# Tuning a nanobody against a Pseudomonas helix-turn-helix protein

The starting design is a nanobody with no dependable placement on its target, a helix-turn-helix protein from Pseudomonas (possibly one domain of it). All structures and binding effects described here are predicted by computer, and none is measured in a laboratory.

Target sequence: MTPDEAIGIAIRQSRMAQRLAQEEIGASQSFVSDVERGKKSLTVQRLDAFAKTLGIQPSTLMIHAALISQPEMTIDELFETVRSELRRSCIDSQPPPSLAK

Starting nanobody: EVQLVESGGGLVQPGRSLTLSCAASGFTIEYLVMGWYRQAPGKQRELVAAIFRSSTKYADSVKGRFTISRDNAKNSIYLQMNSLRPEDTALYYCALQLILVDIGSVDAVDYWGQGTQVTVSS

Predicted starting complex, target first:
Amino acid sequence: MTPDEAIGIAIRQSRMAQRLAQEEIGASQSFVSDVERGKKSLTVQRLDAFAKTLGIQPSTLMIHAALISQPEMTIDELFETVRSELRRSCIDSQPPPSLAK
Amino acid sequence: EVQLVESGGGLVQPGRSLTLSCAASGFTIEYLVMGWYRQAPGKQRELVAAIFRSSTKYADSVKGRFTISRDNAKNSIYLQMNSLRPEDTALYYCALQLILVDIGSVDAVDYWGQGTQVTVSS
């Protein structure tokens, strides 16, 4: 499945868990329907807006989509992967060379 | 509106088989967690089996005897129960979970069916 399909399913399932109609999440019903079916890509700004309307973090929607895409992965395995990657990105990053020379 | 309608329960002798069915409406079940739970008299409701796409999870007490399956075209799940024992006697519930965390926890279930009774006795 595509990333747009996965995030669309995550948005639909999160919206329906809160008993919200498509018209209630801050965009036109037709736009929300297209997003939920994976027919439109979201900008980061639009993802953030949907997450705010749903009362969740944008990262929650991305984690939900990842679990949909990878059904053999548990949430604990995903969190360990993310933790490791964040540690590597923050610890292994080289400082800017600006004052070294 | 979400509806989960179970069928296939009944009275059977030990060692026999039953198949439970649950037809879902209001959601397409392909990308969400579906499951079977059971509650014996005086006991807490417990997971029997859950299915998410190709992944399955079973209670230890039913592994090797029970099989959960899904038919996306009929928007339905099934529970094949073989080698039934008196301790399998319970009210069996179909369940739907929209959020993909704590799979198999009763508290994670969003919608319940009304249940179908399975009684295993000689």
């Amino acid at each position: 499945m595509t990333p747009d399909e996965a995030i669309g399913i995550a948005i639909r399932q999160s919206r329906m868990a809160q008993r919200l109609a498509q018209e209630e999440i801050g965009a036109s019903q037709s736009f929300v329907s297209d997003v939920e079916r994976g027919k439109k890509s979201l900008t980061v700004q639009r993802l953030d807006a949907f997450a705010k309307t749903l009362g969740i973090q944008p990262s929650t929607l991305m984690i939900h989509a990842a679990l949909i895409s990878q059904p053999e992965m548990t949430i604990d395995e995903l969190f360990e992967t993310v933790r490791s990657e964040l540690r590597r990105s923050c610890i292994d990053s080289q400082p800017p060379p600006s004052l070294a020379k | 509106e979400v509806q989960l309608v179970e069928s296939g329960g009944g009275l059977v002798q030990p060692g026999r088989s039953l198949t439970l069915s649950c037809a879902a409406s209001g959601f397409t079940i392909e990308y969400l967690v579906m499951g079977w739970y059971r509650q014996a008299p005086g006991k807490q409701r417990e997971l029997v089996a859950a299915i998410f796409r190709s992944s399955t999870k079973y209670a230890d007490s039913v592994k090797g005897r029970f099989t959960i399956s899904r038919d996306n075209a009929k928007n339905s799940i099934y529970l094949q129960m073989n080698s039934l024992r008196p301790e399998d006697t319970a009210l069996y519930y179909c369940a739907l979970q929209l959020i993909l965390v704590d799979i198999g926890s009763v508290d994670a279930v969003d919608y319940w069916g009304q249940g179908t009774q399975v009684t295993v006795s000689s």

Residues are numbered sequentially along each chain, not by an antibody scheme, and CDR1, CDR2 and CDR3 are the nanobody's binding loops. Each mutant is made from, and compared with, the parent sequence, meaning the best design so far.

## 1. What do leucine in place of Phe52 and threonine in place of Ser54 do?

This pair of CDR2 substitutions reduces predicted binding. Neither the mutant nor the starting design settles into a reliable position, so contacts cannot explain the result, and the two effects cannot be separated. The starting design remains the parent sequence.

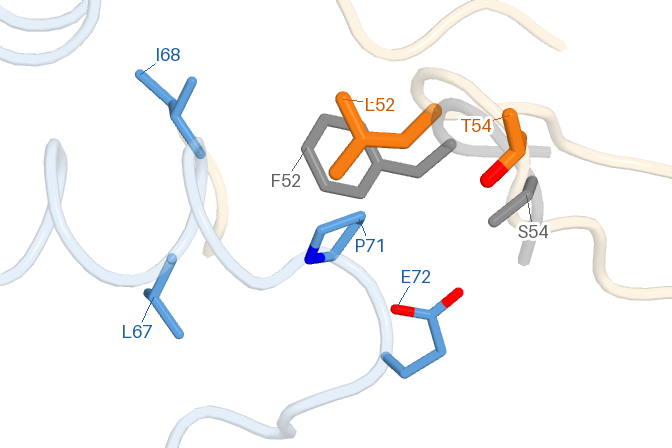
Leucine in place of Phe52 and threonine in place of Ser54, with old side chains gray, new ones orange, and target Leu67, Ile68, Pro71 and Glu72 blue. Throughout, dashed lines are the polar contacts of just the one model drawn; a bond that most other predictions lack is treated as absent in the text.

## 2. What about arginine in place of Ser54 and phenylalanine in place of Leu98?

Predicted binding is improved, and the nanobody now has a defined position. In CDR2, Arg54 forms a salt bridge with Glu72 in a target loop, a charge pairing that serine cannot offer. In CDR3, the Phe98 ring lies against Gln13, Met16 and Ala17 on a target helix. Either substitution or both could be responsible, and both are carried forward.

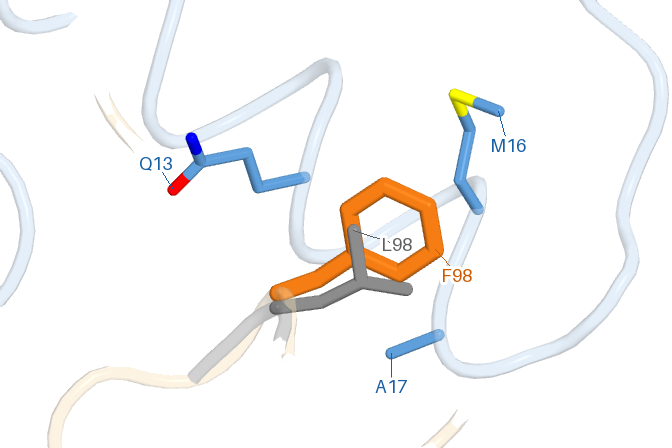
Phenylalanine in place of Leu98, beside target Gln13, Met16 and Ala17.

## 3. How does phenylalanine in place of Asp110 fare?

It reduces predicted binding. In the parent sequence, Asp110 of CDR3 holds target Arg19 through a salt bridge and a backbone hydrogen bond, whereas the mutant cannot be placed with confidence. An uncharged ring cannot supply that salt bridge, which probably contributes to the loss. Asp110 stays.

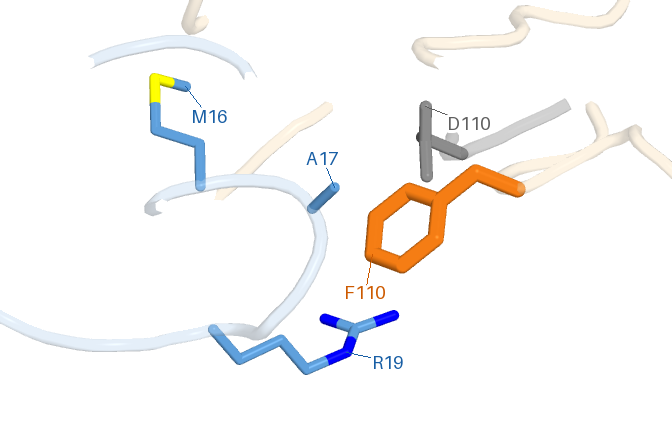
Phenylalanine in place of Asp110, with target Met16, Ala17 and Arg19.

## 4. What happens with methionine in place of Phe98?

Predicted binding is reduced. Phe98 rests on target Gln13, Met16 and Ala17, but with methionine the nanobody's position becomes uncertain. Both side chains are hydrophobic, so the helix surface may suit a flat, rigid ring better than a flexible chain. The substitution is dropped.

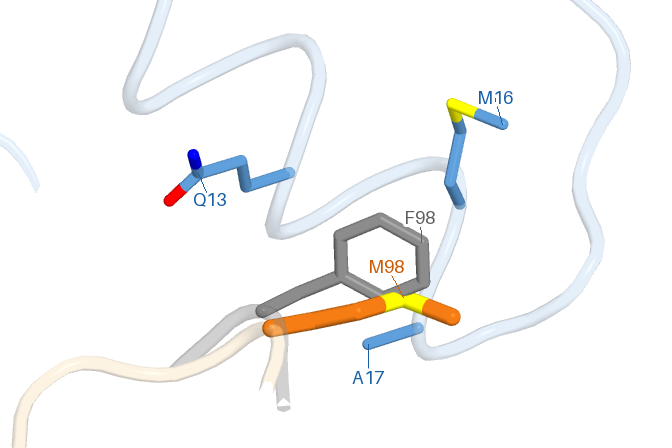
Methionine in place of Phe98, near target Gln13, Met16 and Ala17.

## 5. What follows from arginine in place of Gln97 and leucine in place of Phe98?

Together they greatly reduce predicted binding. In the parent sequence, Gln97 has no consistent contact with the target, while Phe98 covers the helix around target Met16. The mutant has no clear binding mode. Losing the ring may matter, as may adding a charge at the base of CDR3, but this pair cannot tell us which. Neither is kept.

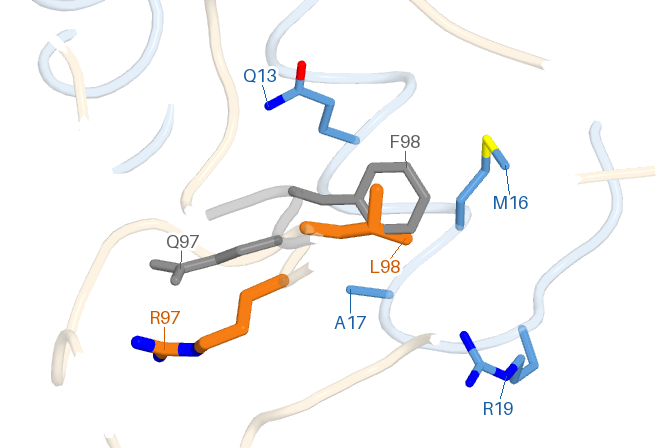
Arginine in place of Gln97 and leucine in place of Phe98, with target Gln13, Met16, Ala17 and Arg19.

## 6. What does phenylalanine in place of Tyr31 do?

Predicted binding is essentially unchanged. Either ring at this CDR1 position sits against target Met1, Ile9 and Ile68, and the backbone hydrogen bond to target Gln13 persists, so the tyrosine hydroxyl appears dispensable. Elsewhere, the salt bridge from Arg54 to target Glu72 disappears without an evident net cost. The parent sequence keeps Tyr31.

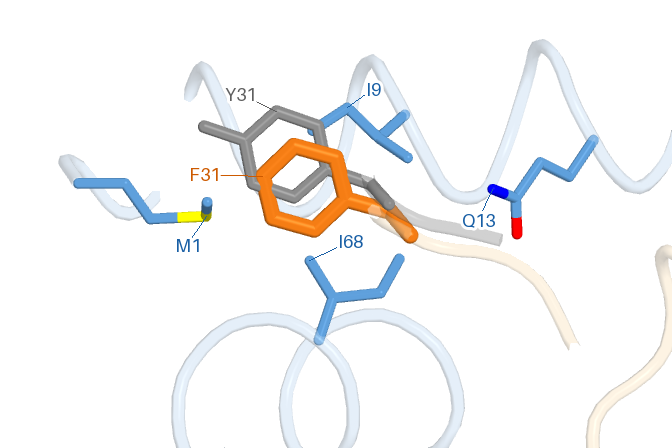
Phenylalanine in place of Tyr31, among target Met1, Ile9, Gln13 and Ile68.

## 7. How does leucine in place of Phe27 compare?

This CDR1 substitution improves predicted binding. Phe27 lies against target Arg12, Gln13 and Met16, while the smaller leucine only grazes Met16. The gains appear elsewhere: the nanobody's Leu32 now meets target Gln13, and Arg54 reaches target Pro71. Less bulk here may let the other residues settle more closely. Leu27 joins the parent sequence.

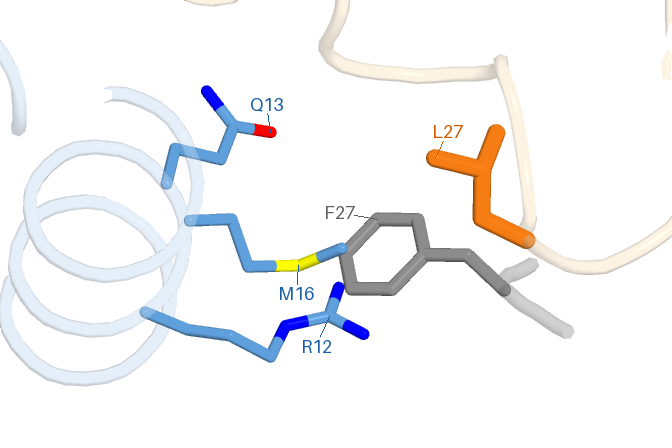
Leucine in place of Phe27, beside target Arg12, Gln13 and Met16.

## 8. What is the effect of glutamine in place of Asp110?

The mutant has reduced predicted binding. Aspartate's salt bridge and backbone hydrogen bond with target Arg19 give way to glancing contact with Ala17 and Arg19, and Arg54 slips off target Pro71. Since neither polar glutamine nor aromatic phenylalanine matches aspartate, the negative charge is probably what counts. Asp110 is retained.

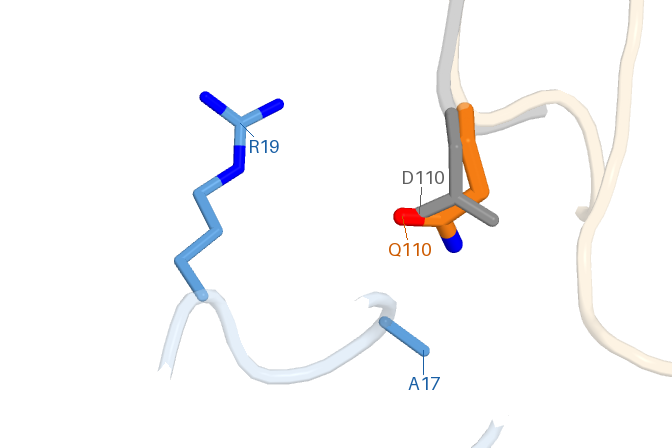
Glutamine in place of Asp110, with target Ala17 and Arg19.

## 9. What comes of aspartate in place of Phe98?

Predicted binding is sharply reduced, and the nanobody no longer has a trustworthy placement. The ring that covers target Gln13, Met16 and Ala17 is exchanged for a short, charged group. Burying a carboxylate on this uncharged patch would probably cost it water contacts with little in return. Phe98 stays.

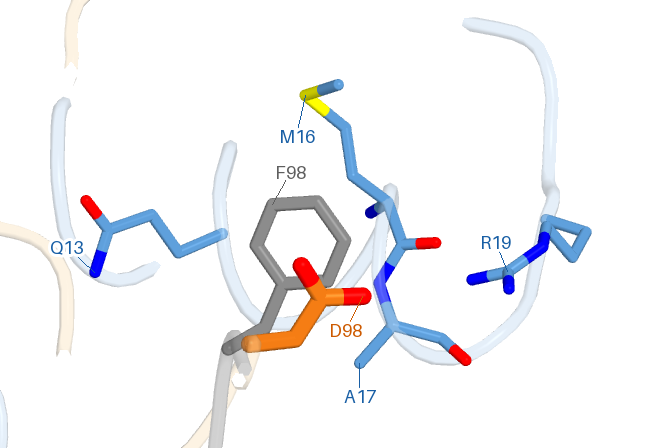
Aspartate in place of Phe98, laid onto the earlier design's pose, with target Gln13, Met16, Ala17 and Arg19.

## 10. What about lysine in place of Leu27?

Lysine greatly reduces predicted binding. Leu27 only brushes target Met16, yet the mutant cannot be positioned reliably, so that contact alone hardly explains the size of the effect. One possibility is that a positive charge is unwelcome near target Arg12, which phenylalanine reaches from this position. The parent sequence keeps leucine.

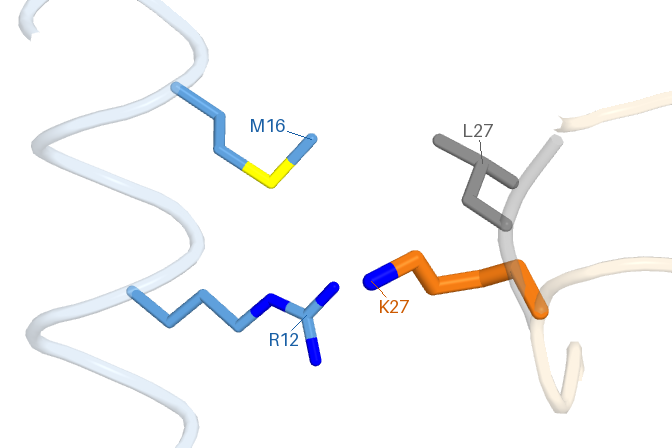
Lysine in place of Leu27, near target Arg12 and Met16.

## 11. How does proline in place of Leu100 fare?

Predicted binding is greatly improved. Both residues lean on target His64 and Leu67, so the differences lie elsewhere. Within CDR3, Phe98 gains a backbone hydrogen bond to target Gln13, and Ile99 comes against target Ala17. In CDR1, Leu27 closes onto target Met16, although Leu32 leaves target Gln13.

Proline's ring restricts the backbone, and it may hold CDR3 in a shape that presents its neighbours well. Pro100 is carried forward.

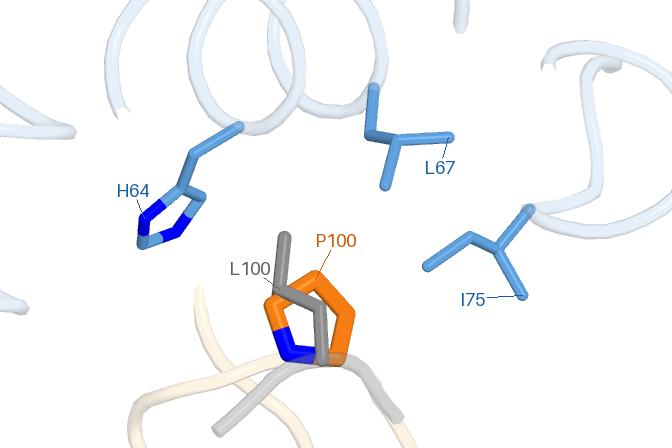
Proline in place of Leu100, with target His64, Leu67 and Ile75.

## 12. What happens with valine in place of Pro100?

Valine strongly reduces predicted binding. It keeps proline's contact with target His64 but loses Leu67, while the nanobody's Leu32 returns to target Gln13. Leucine touches both His64 and Leu67 and also falls far short of proline, which suggests that backbone shape matters beyond hydrophobic contact. Pro100 remains.

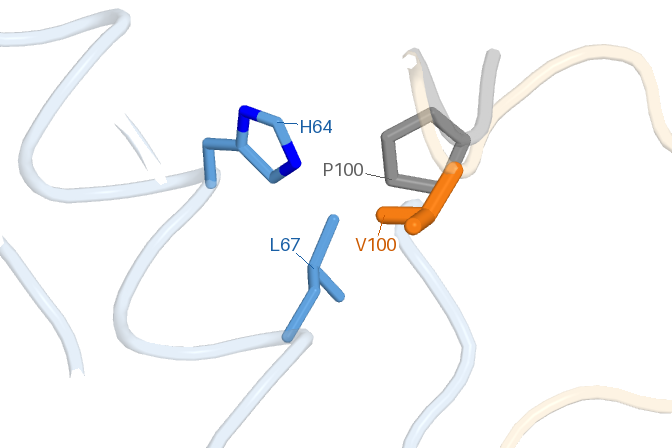
Valine in place of Pro100, beside target His64 and Leu67.

## 13. What do valine in place of Arg54 and isoleucine in place of Phe98 do?

With both substitutions, predicted binding is much reduced. Val54 loses the salt bridge to target Glu72 and only skims Pro71, while Ile98 keeps target Gln13 and Ala17 but misses Met16.

Other contacts shift too. Tyr31 leaves target Ile68, and target Arg19 loses its packing with Tyr111 and its backbone hydrogen bond with Asp110. New contacts, from Leu32 to target Gln13 and from Phe52 and Ser55 to target Pro71, evidently do not compensate. The loss cannot be assigned to either substitution, and both are dropped.

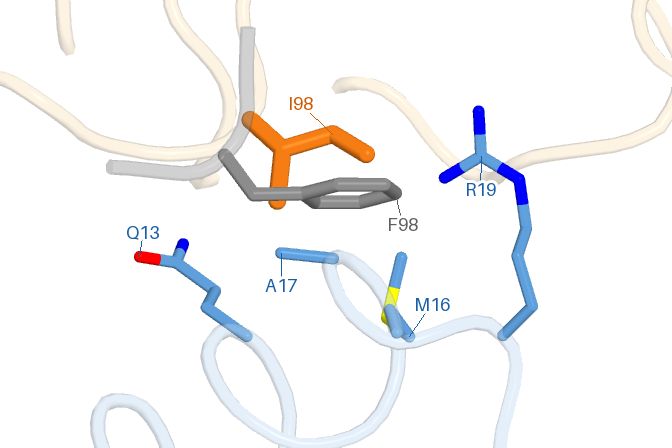
Isoleucine in place of Phe98, with target Gln13, Met16, Ala17 and Arg19.

## 14. How does tyrosine in place of Phe98 compare?

Predicted binding is reduced. Tyrosine keeps phenylalanine's contacts with target Gln13, Met16 and Ala17, including the backbone hydrogen bond. However, Leu27 comes away from target Met16, and Asp110 loses its backbone hydrogen bond to target Arg19. Making room for the hydroxyl may disturb the surrounding interface. Phe98 is kept.

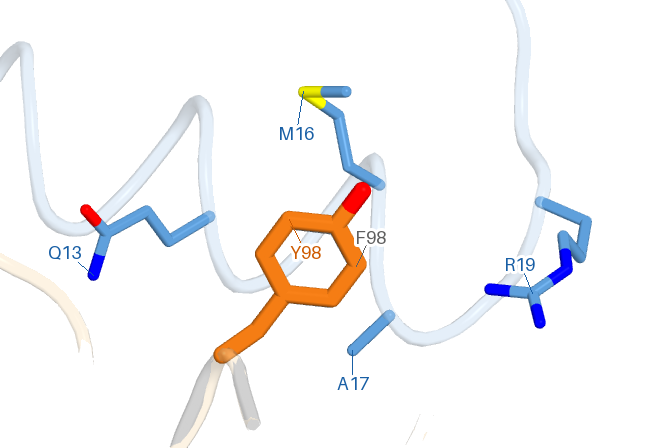
Tyrosine in place of Phe98, near target Gln13, Met16, Ala17 and Arg19.

## 15. What does leucine in place of Phe52 do on its own?

It leaves predicted binding about the same. Phe52 touches target Leu67, whereas leucine meets Pro71. Arg53 gains contact with target Met1 and a hydrogen bond to the backbone of target Ser69, and Leu32 meets target Gln13. Meanwhile, Tyr31 leaves target Ile68, and Phe98 loses its backbone hydrogen bond to target Gln13. These changes seem to balance, and Phe52 stays.

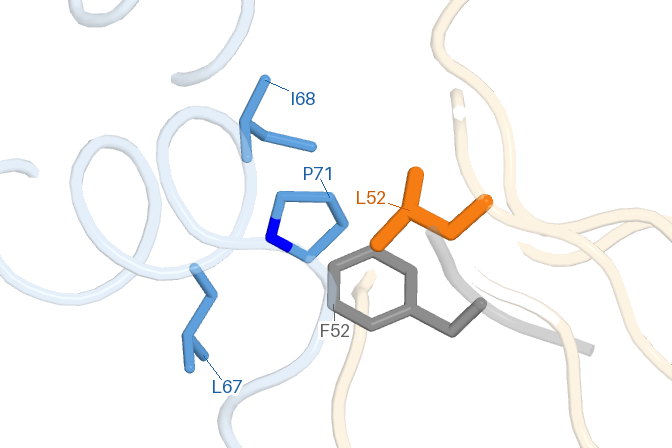
Leucine in place of Phe52, with target Leu67, Ile68 and Pro71.

## 16. What is the effect of threonine in place of Ile99?

This substitution reduces predicted binding. Ile99 rests on target Ala17, while threonine gives that up and makes only faint contact with target His64. Leu32 again meets target Gln13. Both side chains branch near the backbone, but threonine is smaller and polar, probably a poorer partner for alanine's methyl group. Ile99 is retained.

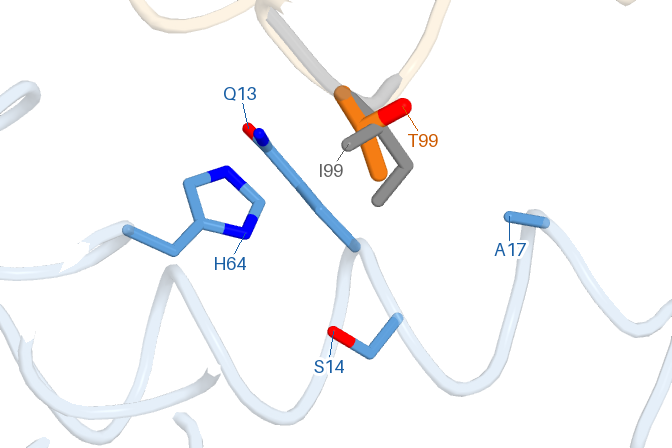
Threonine in place of Ile99, among target Gln13, Ser14, Ala17 and His64.

## The resulting design and what this target wants

The best design is mutant 11, with a confidently modelled interface and greatly improved predicted binding over the start. It carries leucine in place of Phe27, arginine in place of Ser54, phenylalanine in place of Leu98 and proline in place of Leu100.

Final nanobody: EVQLVESGGGLVQPGRSLTLSCAASGLTIEYLVMGWYRQAPGKQRELVAAIFRRSTKYADSVKGRFTISRDNAKNSIYLQMNSLRPEDTALYYCALQFIPVDIGSVDAVDYWGQGTQVTVSS

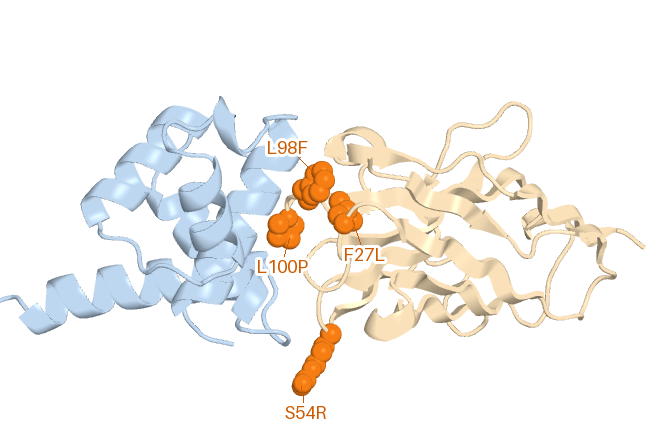
The whole final complex, with the target pale blue, the nanobody pale orange and side chains that differ from the start as orange spheres.

The predictions favor a hydrophobic CDR3 fitted against the target's helices. Phenylalanine is preferred at position 98, over target Gln13, Met16 and Ala17. Isoleucine at 99 meets target Ala17, and proline at 100 lies on target His64 and Leu67. Val101, which is not varied, extends this surface to target Ile75.

Around that core, the predictions favor complementary charges facing the target's loops: aspartate at 110 for target Arg19 and, less certainly because it is never changed alone, arginine at 54 for target Glu72. Tyr111 also engages target Arg19, and Arg53 meets target Ile68 and Pro71, though neither is tested. In CDR1, leucine is the preferred residue at 27, and either tyrosine or phenylalanine serves at 31. Position 52 in CDR2 accepts phenylalanine or leucine.

The predictions argue against lysine at 27, a neutral replacement at 110, threonine at 99, and leucine or valine at 100. At position 98 they disfavor a negative charge most clearly, but even methionine or tyrosine reduces predicted binding.